Side-chain substitutions in a minibinder against a barstar domain-containing protein

The target, from a Paenibacillaceae barstar (barnase inhibitor) domain-containing protein: MKIIRDRDELEGTGYIEVLPGKYLGQCWNENSIYFDEEVFGYIEKSIENIFSGYDHYAFNEIHRKTWEVILEDLKTFANLLDEKVTIELINEHVYFFFGSSKVEFQQDFLNSVQRLRELIIEFVVWIKKQLTTHDYVSVLGI

The starting design, a 94-residue minibinder: SLSKEDFEKILAEVLEEFKEEVKELIKKAKGEDEEEIEEIVEEILEYIVKVAEKKGPLKAEIYVKNFLQRIKDFGGSLTNGLKDFLERLKKRAQ

Computed backbone of the complex, before any changes:
């Protein structure tokens, strides 16, 4: 469960790209971060709930003002991720895109919860940094 | 909403654009099985139609254009890229 920061680690086109700025006609950008589809499912629900018209299979240009609301939701969710959290609460905040995703998450549950919290915090920090120099951060779907 | 005629016109243009673009990509795809690619493409065309019926042909057009851009920019295996696209279209058609 990680953010992919190096384009050379990509093994195909089945990755979500999170691009600083608007989409300018180029995919697989050097300044972007990338996610496996399964990993992005843990973040995507917060985006979809707040950005009207979000589409997993499209290029989504999301303005700073919308990101500010998304990031507050993600930080709130991350603060719930402690030793007492239940799988039911996690399932309300994330998508488990693959049939095995939820089962695998539960097999090492406390470590999975910790890694999810760290993933969300890392993502929030990265987006905030991009928004210091960009009015948009785009999510280029699969 | 679109008329039946406009729906069919847009969908036909999307299907033709996809076929033309894949033909150009096949010319650049060395060492790949053209017959396998053609079989995957035929199934993709069916699912583009299903997506257009469920989501509208303009949405199907967006998905096709975005996919073609990703494949062109990535420069990897055409066969694998087409398989990935088919898998995503099947999910969107549900």
């Amino acid at each position: 469960m990680k953010i992919i920061r190096d384009r050379d680690e990509l093994e195909g086109t089945g990755y979500i790209e999170v691009l600083p700025g608007k989409y300018l006609g180029q995919c697989w950008n050097e300044n972007s971060i990338y996610f496996d589809e399964e990993v992005f499912g843990y973040i995507e629900k917060s985006i979809e709930n707040i950005f009207s018209g979000y589409d997993h299979y499209a290029f989504n240009e999301i303005h700073r003002k919308t990101w500010e609301v998304i990031l507050e939701d993600l930080k709130t969710f991350a603060n719930l991720l402690d030793e007492k959290v239940t799988i039911e609460l996690i399932n309300e905040h994330v998508y488990f895109f693959f049939g095995s995703s939820k089962v695998e998450f539960q097999q090492d549950f406390l470590n999975s919860v910790q890694r999810l919290r760290e993933l969300i915090i890392e993502f929030v920090v990265w987006i905030k940094k991009q928004l210091t120099t960009h009015d948009y951060v785009s999510v280029l779907g699969i | 909403s679109l008329s039946k005629e406009d729906f069919e016109k847009i969908l036909a243009e999307v299907l033709e654009e996809f076929k033309e673009e894949v033909k150009e990509l096949i010319k650049k795809a060395k060492g790949e099985d053209e017959e396998e690619i053609e079989e995957i493409v035929e199934e993709i065309l069916e699912y583009i139609v299903k997506v257009a019926e469920k989501k509208g042909p303009l949405k199907a057009e967006i998905y096709v254009k975005n996919f073609l851009q990703r494949i062109k920019d990535f420069g990897g295996s055409l066969t694998n890229g087409l398989k990935d696209f088919l898998e995503r279209l099947k999910k969107r058609a549900q």

The site is mostly loops. It includes the target's stretch from L10 to Y15, a segment around C27 and W28, a patch formed by D55, Y57 and F59, and the chain's end at G141 and I142. Target helices contribute R7 and E37. All structures and binding effects described here are computed, and none has been measured.

The starting binder faces this site with helices 3 and 4. On helix 3, K59, Y63 and N66 meet the target's D55, Y57 and F59 patch, while R70, D73 and F74 gather around target C27 and W28. On helix 4, D84 reaches target T13, and R88, K91 and R92 pair with acidic target residues. Each candidate changes the running best, which at first is the starting design.

The I71H candidate is less likely to bind, by the model. Binder I71, on helix 3, only grazes target T13, and with histidine there the binder cannot be placed reliably. So faint a contact hardly explains the result, though a polar ring may fit poorly where the binder has a hydrophobic side chain.

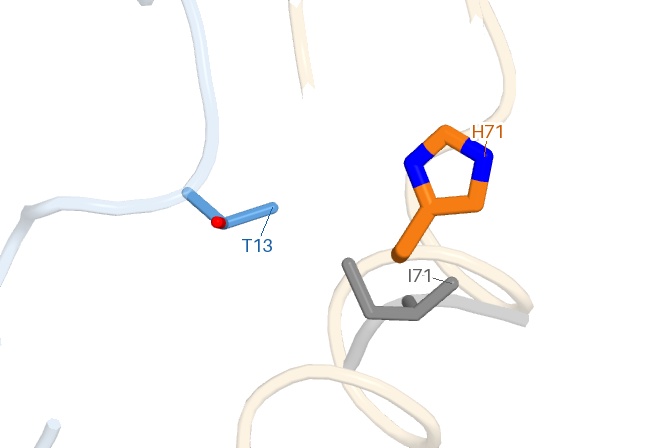
Binder substitution I71H beside target T13, with the old side chain in gray, the new one in orange and the target in blue. These views use one predicted model apiece and draw its polar contacts as dashes; the discussion ignores those that don't recur across predictions.

On helix 4, D84S is predicted to impair binding. The aspartate forms a hydrogen bond with target T13, whereas the serine candidate yields no dependable arrangement of the complex. Serine can also make hydrogen bonds, but it is shorter and uncharged, so it may lack the reach or acceptor strength needed here.

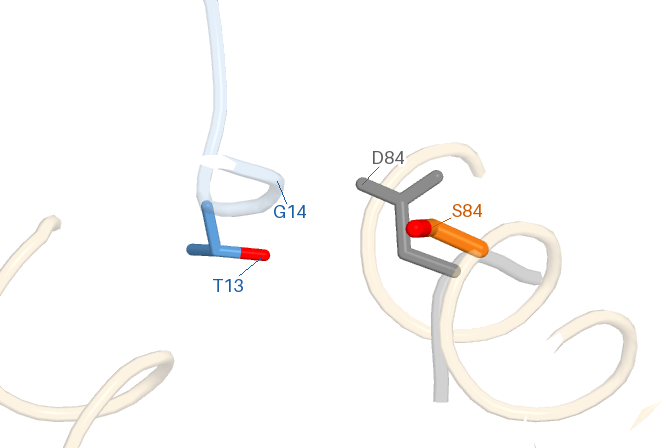
D84S on the binder, with target T13 and G14.

R70Y makes binding far less likely, by the model. From helix 3, the arginine lies against target C27, W28, F59 and I142 and hydrogen-bonds to the backbone of G141 and I142. The tyrosine candidate's placement is uncertain. A rigid, neutral ring probably cannot replace a flexible chain that delivers a positive charge to backbone oxygens.

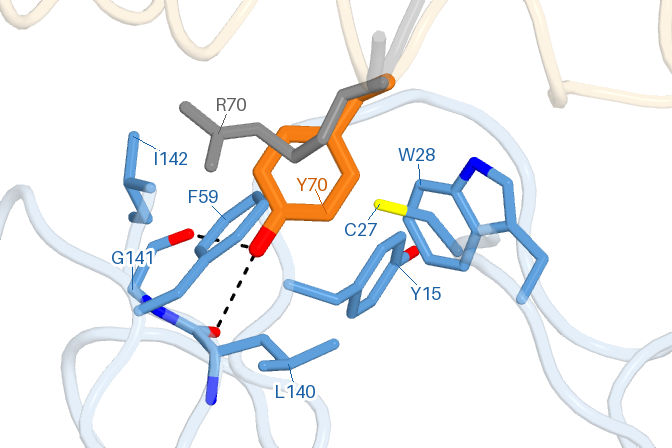
R70Y among target Y15, C27, W28, F59, L140, G141 and I142.

With I71L, predicted binding is about the same, and the running best keeps isoleucine. Leucine makes no lasting contact with the target, so the light touch on target T13 appears dispensable. Beside the histidine result, this suggests that hydrophobic character matters more here than exact shape.

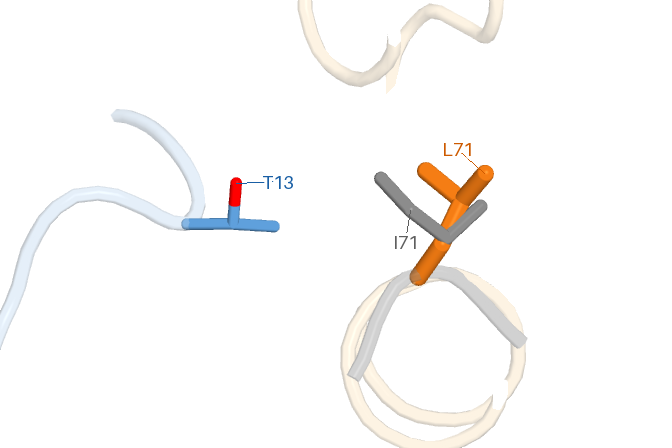
I71L near target T13.

F74S is predicted to impair binding severely. The phenylalanine on helix 3 rests against target L10, G12, T13 and W28, and the model finds no convincing complex once it becomes serine. A broad ring can cover both loop backbone and nonpolar side chains, and a small hydroxyl group presumably leaves that surface bare.

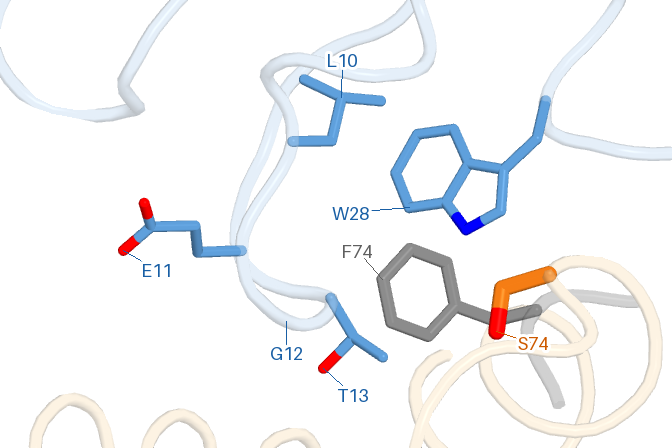
F74S with target L10, E11, G12, T13 and W28.

The F67Y candidate is far more likely to bind, by the model, and becomes the running best. Binder F67, on helix 3, has no persistent target contact. Tyrosine sits against target T13 and hydrogen-bonds to both its side chain and its backbone. Binder R70 and R92 also gain hydrogen bonds, to the backbone of target L140 and I142 respectively. The added hydroxyl seems to anchor the target loop from a ring that is already well placed.

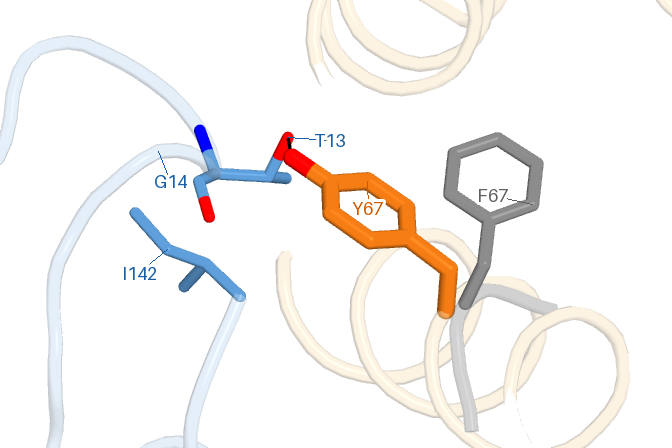
F67Y alongside target T13, G14 and I142.

R88V is predicted to improve binding and is carried forward. On helix 4, the arginine forms a salt bridge with target E37 and touches I142. Valine gives up the bridge and nestles against target Y57 and I142, while binder R70 loses its bond to target L140. A compact nonpolar group apparently suits this spot well enough to outweigh those losses. Exposed salt bridges often contribute little, because water competes for both charges.

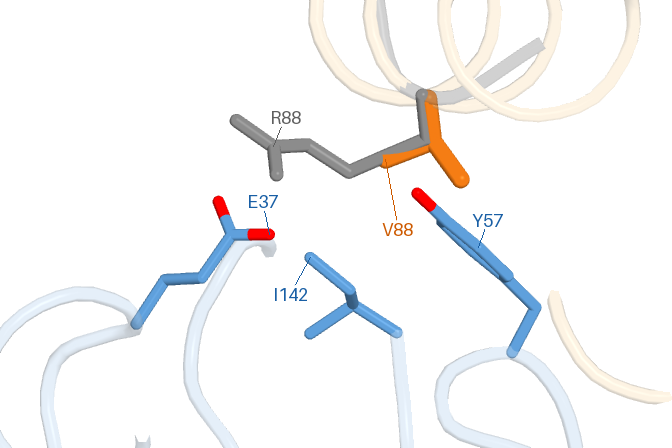
R88V with target E37, Y57 and I142.

By the model, R70K makes binding more likely, so it joins the running best. The arginine at this stage hydrogen-bonds to the backbone of target T13, Y15 and G141. Lysine keeps those bonds and the contacts with target C27 and W28, trades packing against I142 for a bond to its backbone, and touches F59. Its smaller charged tip may fit more neatly among the backbone oxygens.

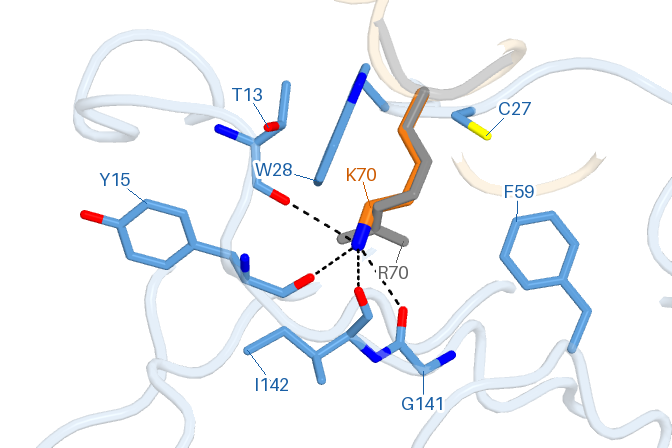
R70K among target T13, Y15, C27, W28, F59, G141 and I142.

The charge reversal K91E leaves predicted binding essentially unchanged and is not kept. The lysine on helix 4 forms a salt bridge with target E37. Glutamate puts a like charge near E37, but it also touches target Y57 and hydrogen-bonds to it. The gain may offset the repulsion, or the original bridge may be worth little.

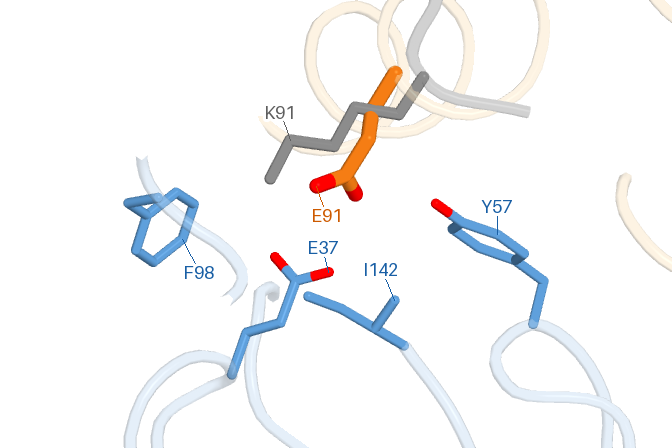
K91E near target E37, Y57, F98 and I142.

F74N is predicted to impair binding. Asparagine hydrogen-bonds to the backbone of target G12 and stays against T13, but the ring's contacts with L10 and W28 are gone. As with serine, a smaller polar side chain seems a poor exchange for broad aromatic coverage, even when it finds a hydrogen bond.

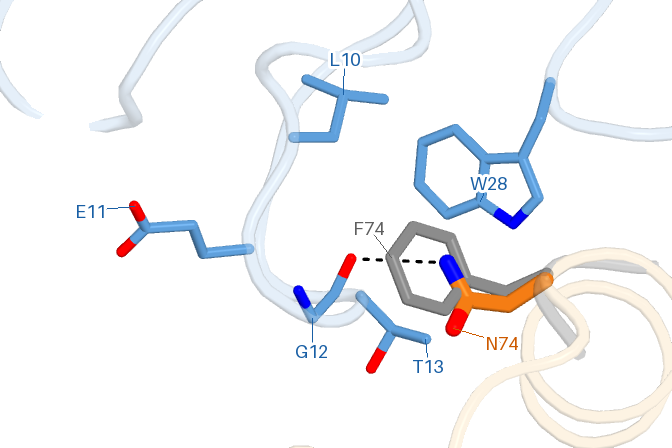
F74N beside target L10, E11, G12, T13 and W28.

With I71S, the binder is far less likely to bind, by the model. Serine brushes target T13 just as isoleucine does, but binder Y67 loses its hydrogen bonds and packing with T13. New contacts from binder K70 to target T13 and from binder F74 to target E11 do not compensate. A bulky hydrophobic residue at 71 may support the binding face from behind, which would also fit the leucine and histidine results.

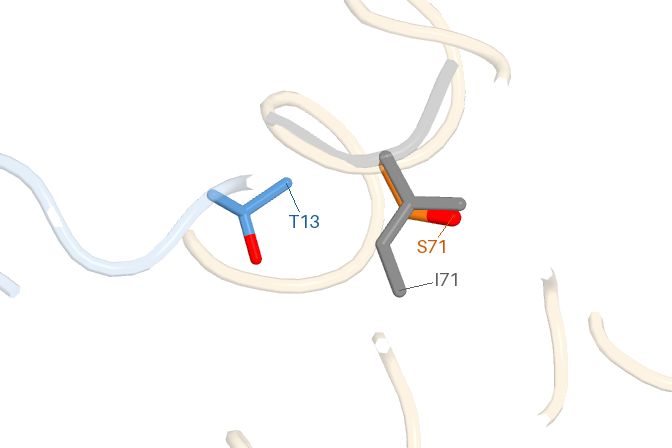
I71S next to target T13.

V88L is predicted to impair binding. Leucine meets the same target residues as valine, Y57 and I142, so the contacts alone do not explain the difference. Since valine is also favored over arginine, the space may suit a short side chain.

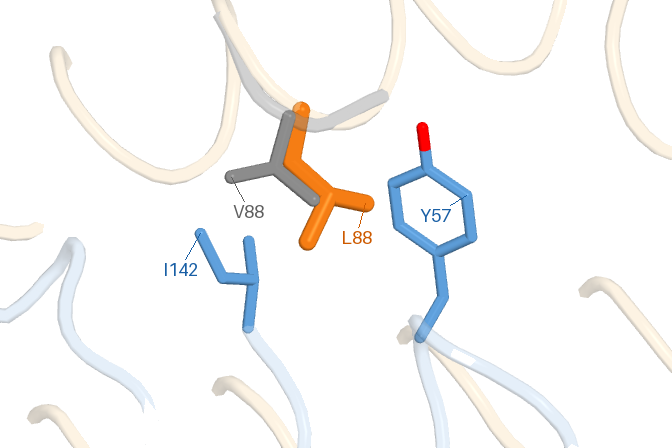
V88L with target Y57 and I142.

The model rates the K70F candidate far less likely to bind. Lysine donates hydrogen bonds to the backbone of target T13, Y15, G141 and I142, which a phenylalanine side chain cannot do, and no reliable complex emerges. Together with R70Y, this suggests that the site needs a slender, positively charged donor and accommodates rings poorly.

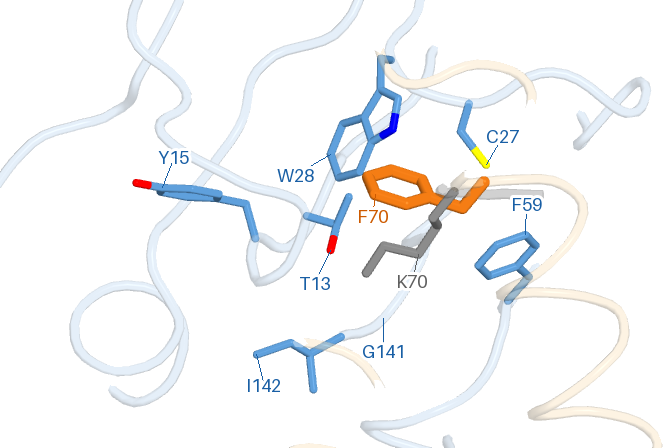
K70F, overlaid on the earlier design's pose, with target T13, Y15, C27, W28, F59, G141 and I142.

N66W, on helix 3, is predicted to impair binding greatly. Asparagine touches target F59, and tryptophan extends that contact to Y23 and A58. However, binder Q69 and K70 both lose their packing against target C27. The large ring may prop the helix away from that loop, enlarging its own footprint at its neighbors' expense.

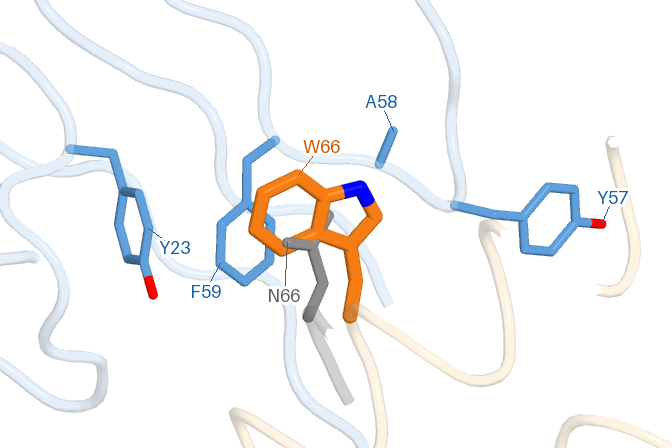
N66W among target Y23, Y57, A58 and F59.

The R92I candidate is more likely to bind, by the model, and takes over as the running best. Binder R92, on helix 4, pairs with target D55 in the starting design, but by now it only leans on target Y57. Isoleucine has that same partner, so the contacts give no clear reason. A nonpolar side chain may cover the ring without the cost of confining a long, charged one.

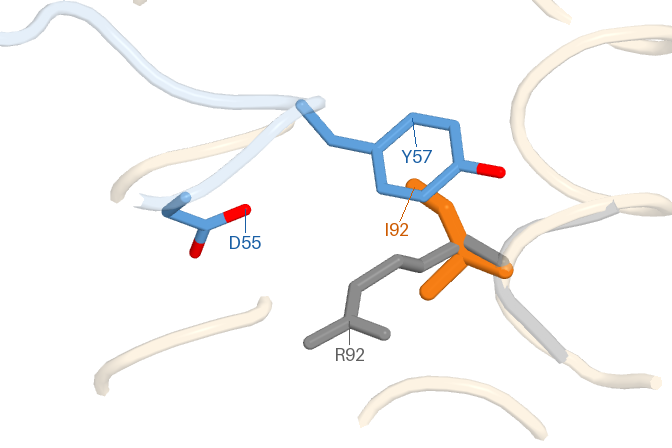
R92I beside target D55 and Y57.

D84E has little effect on predicted binding, so aspartate stays. Both acids hydrogen-bond to the side chain and backbone of target T13. Glutamate adds a contact with target G12, while binder K91 loses one with target Y57. Given the serine result, the carboxylate seems to matter more than the length of its tether.

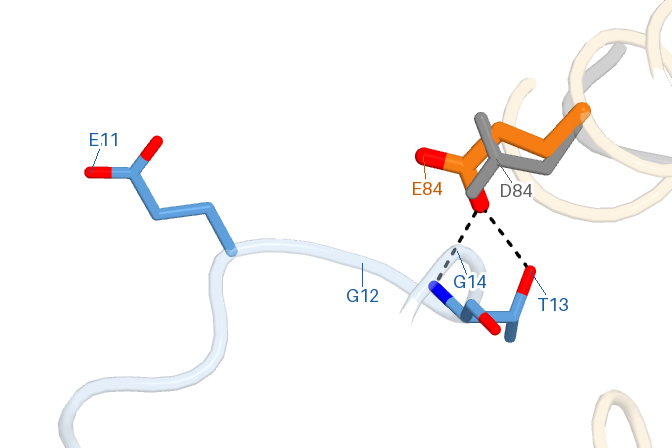
D84E with target E11, G12, T13 and G14.

The F74W candidate is about as likely to bind as the running best, by the model, and is set aside. Tryptophan still covers target G12, T13 and W28, and it exchanges L10 for E11. The backbone hydrogen bonds from binder positions 73 and 74 to target R7 disappear. Either aromatic side chain appears to supply the coverage that serine and asparagine lack.

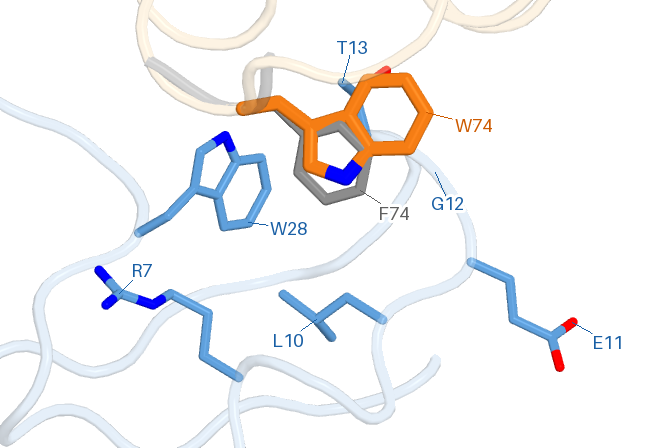
F74W among target R7, L10, E11, G12, T13 and W28.

L45K is predicted neither to improve nor to impair binding appreciably, and leucine remains. The position lies on helix 2, where neither side chain holds a contact with the target, which probably explains the tolerance.

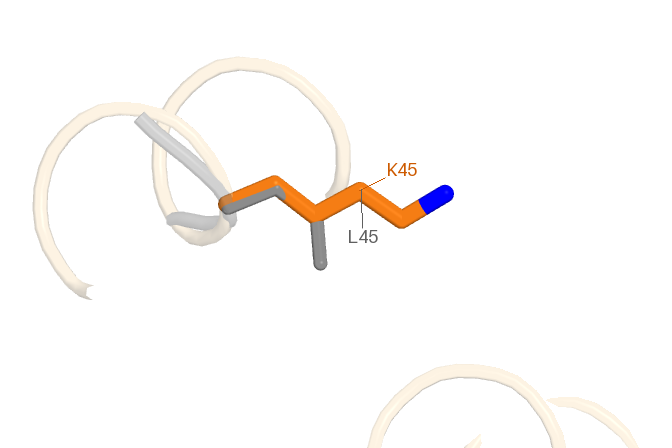
L45K on the binder, with no target residue near enough to draw.

G81Y makes binding less likely, by the model. The glycine on helix 4 just skims target T13, whereas tyrosine lies against G12 and T13. The added contact does not account for the outcome, although a large ring might crowd the loop that binder Y67 and D84 already hold.

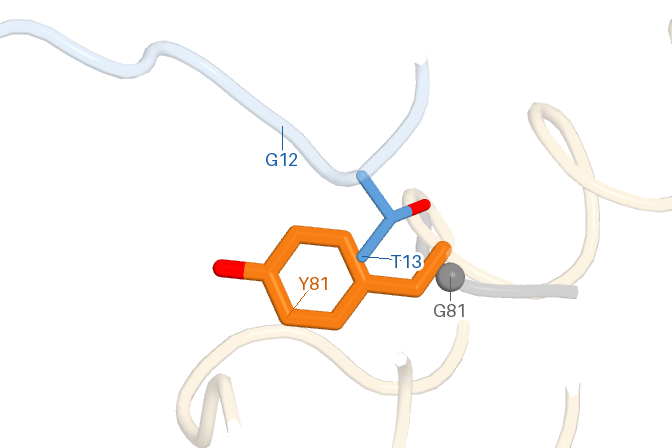
G81Y near target G12 and T13.

The best design overall carries F67Y+R70K+R88V+R92I. By the model, it is far more likely to bind than the starting design, and its interface is predicted with confidence.

Its sequence: SLSKEDFEKILAEVLEEFKEEVKELIKKAKGEDEEEIEEIVEEILEYIVKVAEKKGPLKAEIYVKNYLQKIKDFGGSLTNGLKDFLEVLKKIAQ

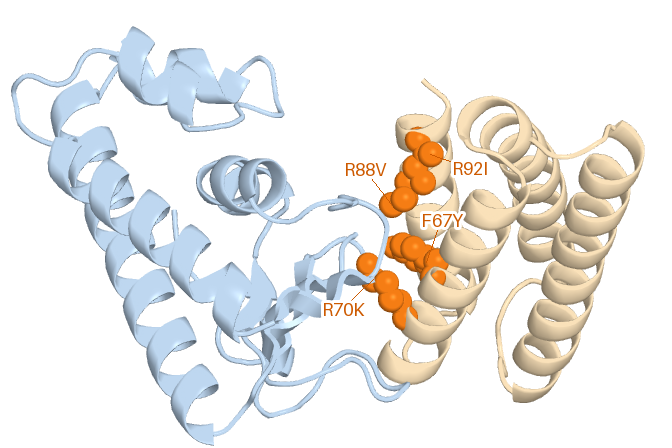
The whole final complex, with the target in pale blue, the binder in pale orange and the side chains that differ from the start as orange spheres.

The predictions favor a binder that hydrogen-bonds to this target's exposed backbone and covers the nonpolar surface nearby. Binder position 67 calls for tyrosine and position 84 for an acid, both engaging target T13. Position 70 needs a flexible, positively charged donor, preferably lysine, to reach the backbone of target T13, G141 and I142. Position 74 needs an aromatic ring over target G12, T13 and W28. Near target Y57, modest hydrophobic side chains are favored, valine at 88 and isoleucine at 92. Position 71 does best with isoleucine or leucine despite scarcely meeting the target, while 45 and 91 tolerate the substitutions tried.

The predictions disfavor aromatic rings at binder position 70, small polar residues at 74, serine or histidine at 71, and serine at 84. They also argue against extra bulk in the form of tryptophan at 66, tyrosine at 81 or leucine in place of valine at 88, even where the larger side chain touches more of the target.